Researcher: A tyrosine on a helix of the bacterial endoribonuclease YbeY stands out at this site, near a strand and a proline-rich loop.

The target is: MTLDLDLQIALDMPGLPAEADLHRWAEAALVGADYQKDAELTIRIVNEAEITALNESYRHKQGPTNVLSFPFEPPPEIVTPLLGDIVICAPVVLHEAINQGKAVAAHWAHLVAHGVLHLLGYDHDEEQAEAMESLEVRILEGLGYPDPYGELQNP

The starting minibinder is: MTAEERQAEREEVIDIMAEAYQGKSPDEQLMAAGGLASYITSLFKRDGLPIPKGISGPQLAEKYDFSTKIYSKEELKEIYREILKELQSQ

Backbone model:
């Protein structure tokens, strides 16, 4: 399995992850999901205005969000390793990391892995959410990051 | 691949995508337009051509009304050719 990552940076902001880190995180998600084919995907890093417009146009939801995934599902005549696009709003990622007390790199890694799993067809519906979250925890643990869901209630 | 072969491939992709998405919902047609832009970018990369900056969702929405209009095959082909032209100019 070989991952070909296309990185598009559509804002001027310091502290963005290095391309090598984004590649490592996306590859770990593919490996963790047992994806064995060659893969190509785009990560586009954007501001609040762009992701708000995408969220409204493609999801019919108002306001910004942290990550959107756009699987490429062409007619069968088109054979391609292209999985699709992941769009991540860097200001939202930073704000969430600060508000949740997470290391910024750990939050980026989680959202990249989350986006890749959505490109592979994982979903956050009830039963599927548990399977997806368990996989995300395993992927992040392999990368050396803590469980992003780890503030469990003490029963 | 020659320049002629690359162009023929792009026209074939445009025809296949337009045939598949003609008459689909506005959401499906918007999704297809974005996917086409990404796929054309991946073809440029495969062929060793300069990699375009891409076309953002707001740029597509500014040029084309995918919220209220359902496009025919020929209308989609024209939109897809404009997307190709934009990427080639980058």

Modeller: All structures and outcomes here come from prediction, so real binding may differ. Mutations always refer to the binder, and each candidate is built on the incumbent, the best design so far.

Researcher: Take I16R, in the first helix, where isoleucine rests against target P75, E77 and I78. Would one anticipate weaker binding?

Modeller: Yes, far weaker binding is anticipated. Arginine forms a salt bridge with E77 but leaves P75 and I78, and the charge pair apparently cannot replace that nonpolar contact here.

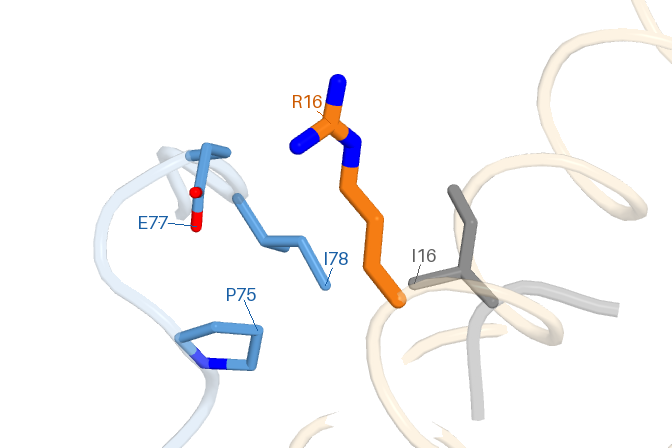
I16R beside target P75, E77 and I78, with the old side chain gray, the new orange and the target blue. In every panel, a dashed line is a polar contact in that particular model; some don't hold up in repeat predictions, and the text doesn't count them.

Researcher: Do L36D, Y39F and L60S together improve binding? In the second helix, L36 grazes target F72 and Y39 lies against F72, I78, T80 and L82; in the third, L60 grazes target Y58.

Modeller: No, a large regression is predicted. No reliable pose emerges, and blame cannot be divided.

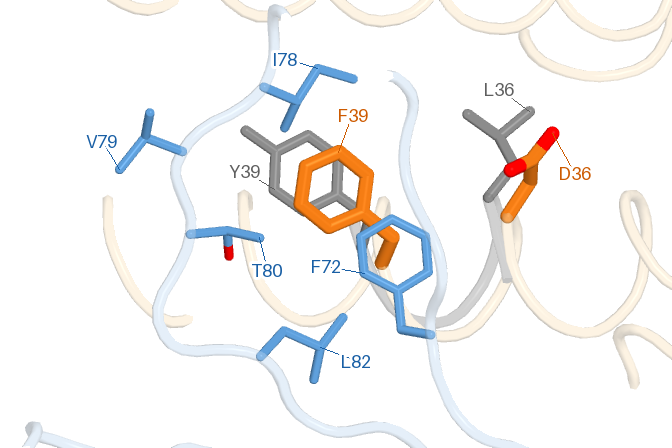
Y39F and L36D near target F72, I78, T80 and L82.

Researcher: I'm considering ordering I51A, at a loop position without lasting target contact. Better or worse?

Modeller: Neither, it's predicted to be about the same. Alanine makes no lasting contact either, though the pose shifts and binder D27 trades target H60 for R59. The starting design stays.

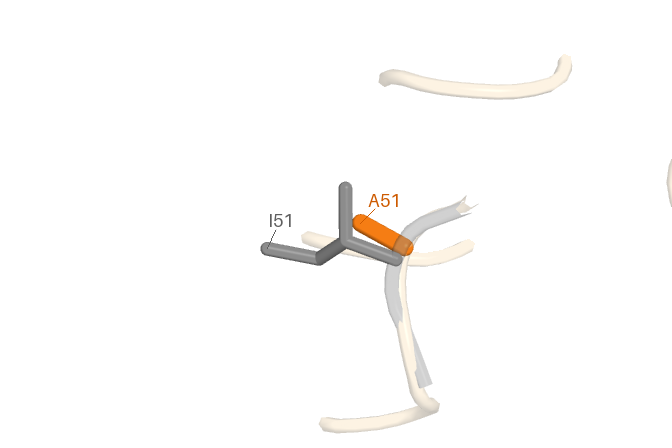
I51A, with the old binder overlaid on the new pose.

Researcher: Would one anticipate weaker binding from L30F? This second-helix leucine leans on target Y58.

Modeller: No, one would anticipate better binding. The ring reaches target S57, Y58 and F70, plausibly filling out an aromatic patch. This becomes the incumbent.

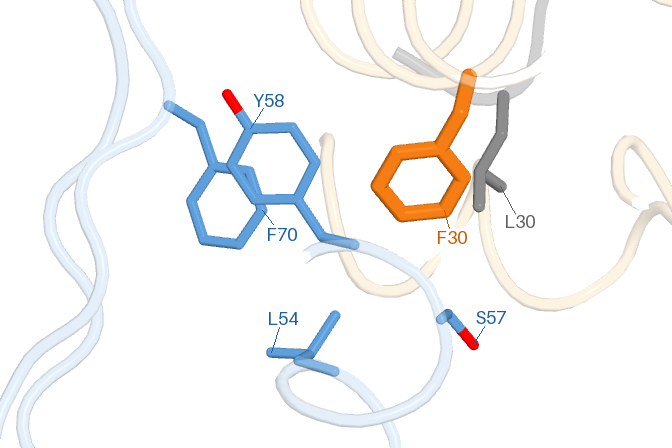
L30F with target S57, Y58 and F70.

Researcher: Is L36E, replacing the leucine that skims target F72, an improvement?

Modeller: No, modelled binding is neither better nor worse. Glutamate also just skims F72, suggesting a peripheral position. Leucine stays.

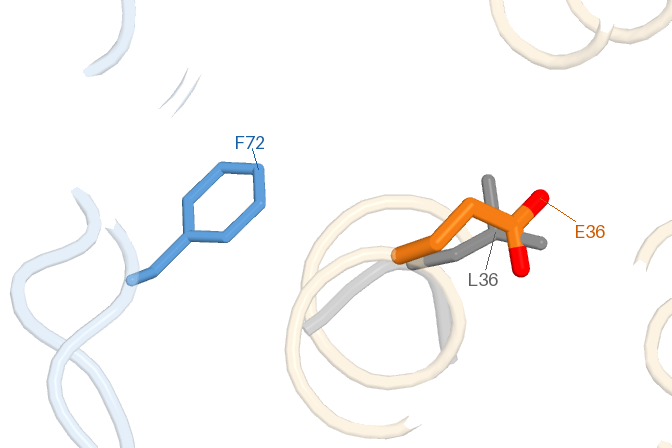
L36E beside target F72.

Researcher: Should I order I16V, D27A and Y39R together? I16 and Y39 contact the target's proline-rich loop, and D27 hydrogen-bonds to target H60.

Modeller: Predicted binding drops sharply, with no dependable pose. Several anchors change at once, so none can be singled out.

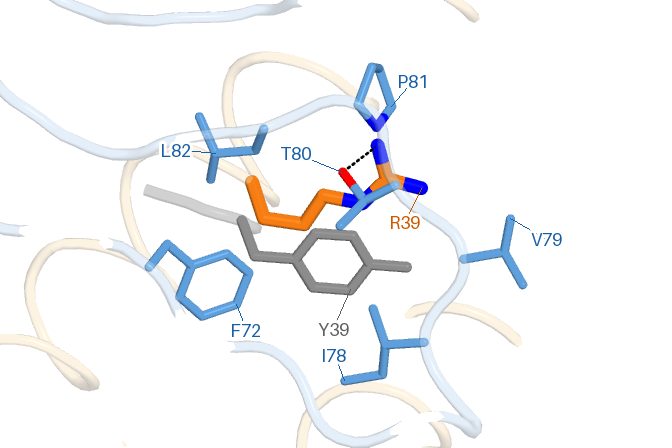
Y39R near target F72, I78, T80 and L82.

Researcher: Would one anticipate weaker binding from P58I? This third-helix proline now sits against target F70 and D85.

Modeller: Yes, weaker binding is anticipated. Isoleucine adds target L54 and a backbone hydrogen bond to D85, but binder Q59 loses its bond to target R44, and binder F30 leaves S57. Proline's rigidity may position its neighbours.

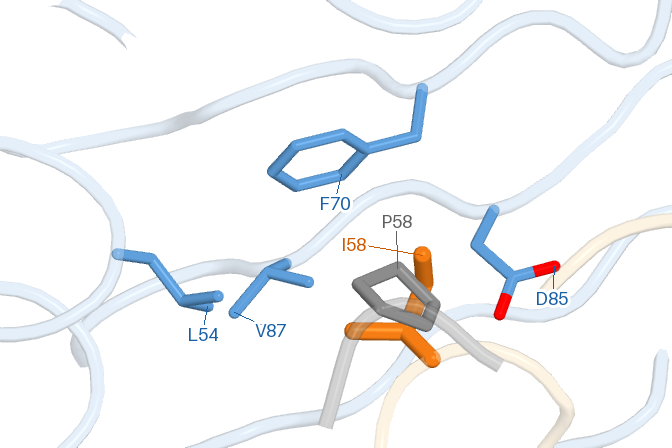
P58I with target L54, F70 and D85.

Researcher: Do F30L, K53R and E62L improve binding? F30 covers target S57, Y58 and F70, and loop residue K53 brushes target Q8 and R44. Third-helix E62 touches target A53 and L54, hydrogen-bonding to the latter's backbone.

Modeller: Yes, an improvement is predicted, making this the incumbent. Binder L30 keeps S57 and Y58, R53 remains marginal, and L62 packs against target A53, L54 and Y58. Binder P58 also gains Y58. Leucine plausibly suits that nonpolar face better than glutamate, though no mutation is isolated.

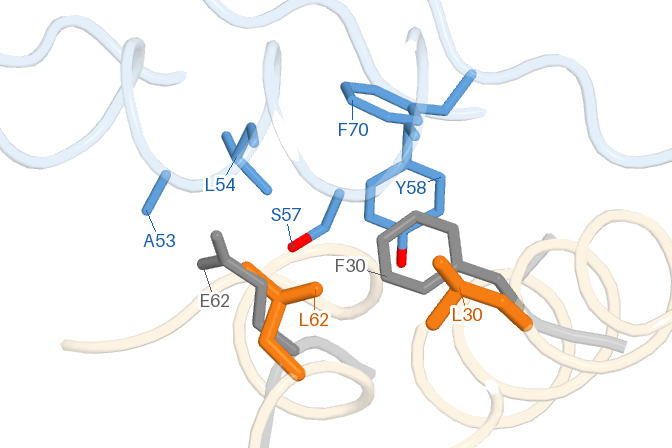
E62L and F30L with target A53, L54, S57, Y58 and F70.

Researcher: Is L30A with G54L and A61L worth ordering? L30 touches target S57 and Y58, loop G54's backbone bonds to target R44, and third-helix A61 grazes Y58.

Modeller: No, expected binding falls steeply. Position 54 keeps its bond, and L61 gains packing and a backbone bond with Y58. However, A30 loses S57 and binder P58 loses Y58, so the mutations may jointly unsettle that patch.

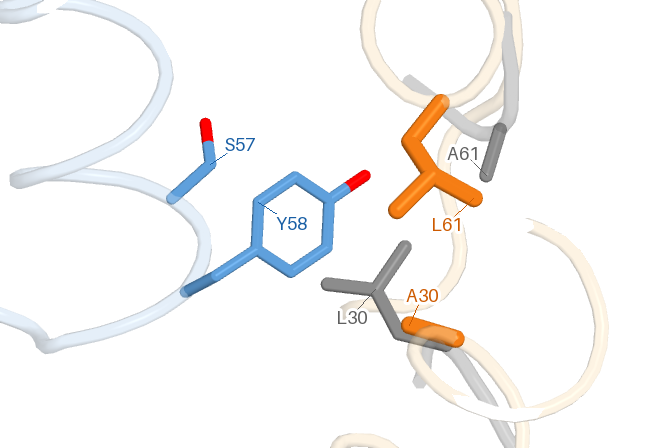
L30A and A61L beside target S57 and Y58.

Researcher: Would one anticipate weaker binding from I16R on this incumbent? Isoleucine still touches target P75, E77 and I78.

Modeller: No, comparable binding is anticipated. Arginine touches only E77, without a salt bridge, while binder M17 trades target P75 for F72 and P74. That may compensate, so the earlier penalty seems to depend on context. Isoleucine stays.

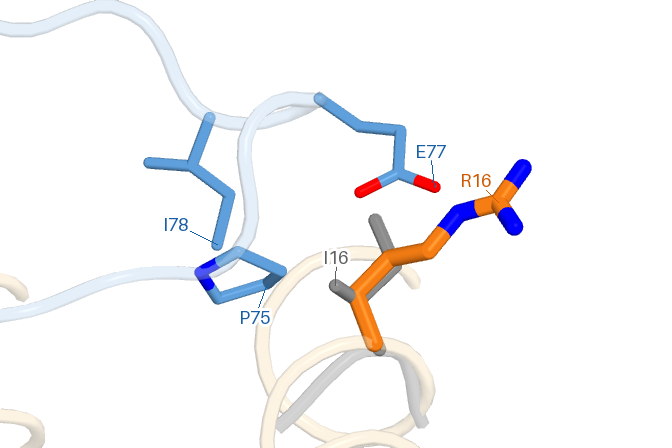
I16R with target P75, E77 and I78.

Researcher: Do G35W, K45Y and I55R improve binding? In the second helix, G35 hardly reaches target F72 and K45 forms a salt bridge with target D4; loop I55 brushes target Q8 and R44.

Modeller: No, a regression is predicted. Tryptophan spreads across target F72, P74, I78, T80 and L82, and R55 stays marginal. Y45 merely touches D4, and binder Y21 loses its hydrogen bond to target E73's backbone. The polar losses may outweigh the added packing.

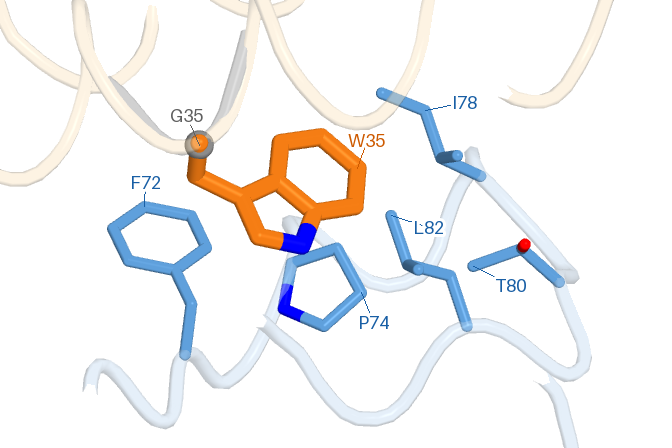
G35W with target F72, P74, I78, T80 and L82.

Researcher: I'm weighing an order for A61S, where alanine grazes target Y58. Better or worse?

Modeller: Neither, the prediction is about level. Serine hydrogen-bonds to Y58, but binder P58 loses its backbone bond there, perhaps an even trade. Alanine stays.

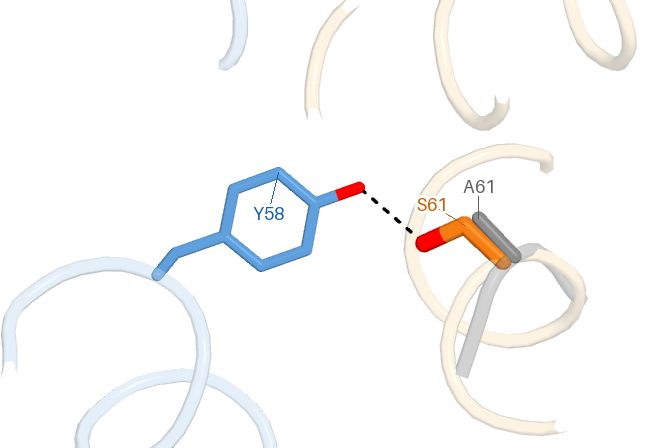
A61S beside target Y58.

Researcher: Would one anticipate weaker binding from L30K, I55Y and P58S? L30 meets target S57 and Y58, I55 skims Q8 and R44, and P58 contacts Y58, F70 and D85.

Modeller: Yes, weaker binding is anticipated. New hydrogen bonds link binder K30 to target S57, Y55's backbone to Q8, and S58's backbone to D85. The contacts don't explain the decline, though polar replacements may suit this aromatic patch poorly.

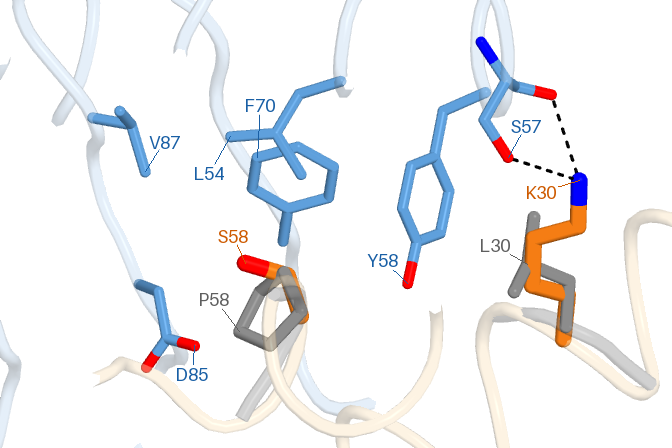
P58S and L30K with target S57, Y58, F70 and D85.

Researcher: Is S56L an improvement? This loop serine lightly touches target Q8, R44 and D85.

Modeller: No, computed binding is neither better nor worse. Leucine settles against target T42, R44 and D85, but binder L62 leaves target A53 and L54, possibly cancelling the gain. Serine stays.

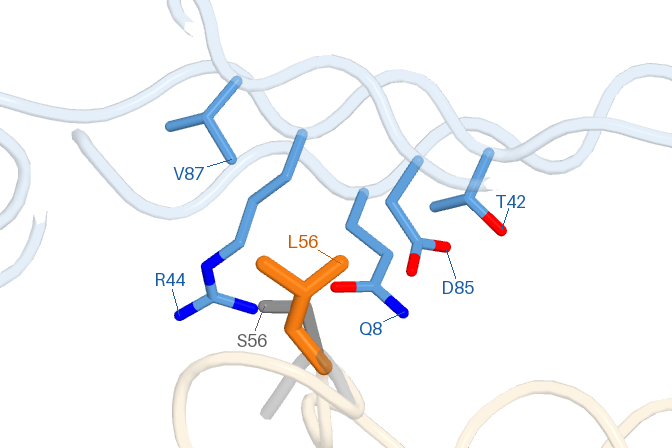
S56L with target Q8, T42, R44 and D85.

Researcher: Should I order G35D, at the glycine just within reach of target F72?

Modeller: Binding is expected to be about the same. Aspartate touches F72 and hydrogen-bonds to target E73's backbone, while binder M31 loses target F70, perhaps offsetting that. Glycine stays.

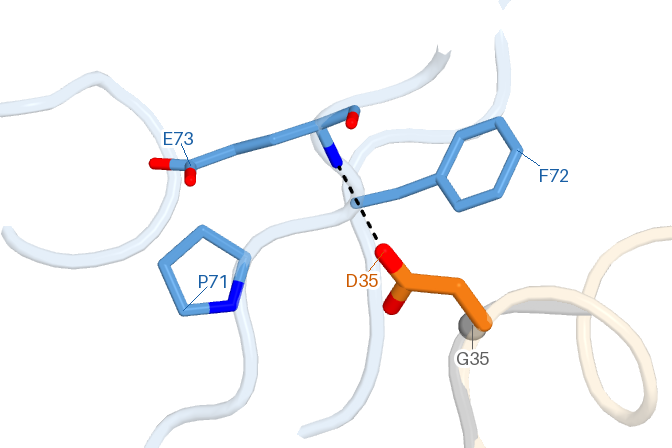
G35D beside target F72 and E73.

Researcher: Would one anticipate weaker binding from M17V, L30W and K45Y? First-helix M17 lies on target P75 and I78, L30 on S57 and Y58, and K45 pairs with D4.

Modeller: Yes, much weaker binding is anticipated. Tryptophan adds target L54 and F70, but V17 and Y45 scarcely reach their partners, and binder P58 loses Y58. Shortening, crowding and the lost charge could all contribute.

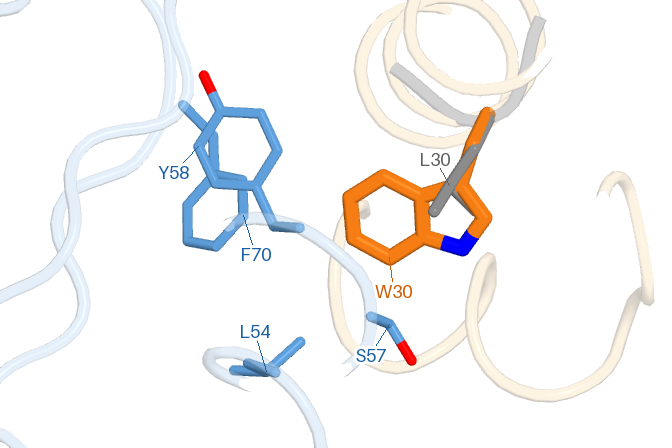
L30W with target L54, S57, Y58 and F70.

Researcher: Which design is best overall, and what does this target want?

Modeller: The incumbent carrying K53R and E62L, with leucine restored at 30, is predicted to bind far better than the start.

Its sequence is: MTAEERQAEREEVIDIMAEAYQGKSPDEQLMAAGGLASYITSLFKRDGLPIPRGISGPQLALKYDFSTKIYSKEELKEIYREILKELQSQ

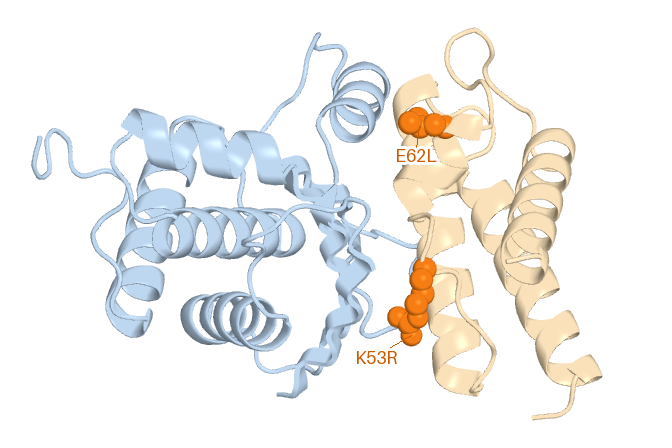
The final complex, target pale blue and binder pale orange, with K53R and E62L as orange spheres.

Modeller: The predictions favor nonpolar cover around target Y58: leucine or phenylalanine at binder position 30, methionine at 31, proline at 58 and leucine at 62. Binder I16, M17, A20 and Y39 cover the target's proline-rich loop.

The modelled polar anchors join binder Y21 to target E73's backbone, D27 to H60, S38 to D85, K45 to D4, and Q59 and G54's backbone to R44, though none was changed alone.

The predictions argue against replacing binder P58 and, less directly, against changing Y39 or K45, which were altered only in combinations. Extra bulk or hydrogen bonds bring no predicted gain when established contacts give way.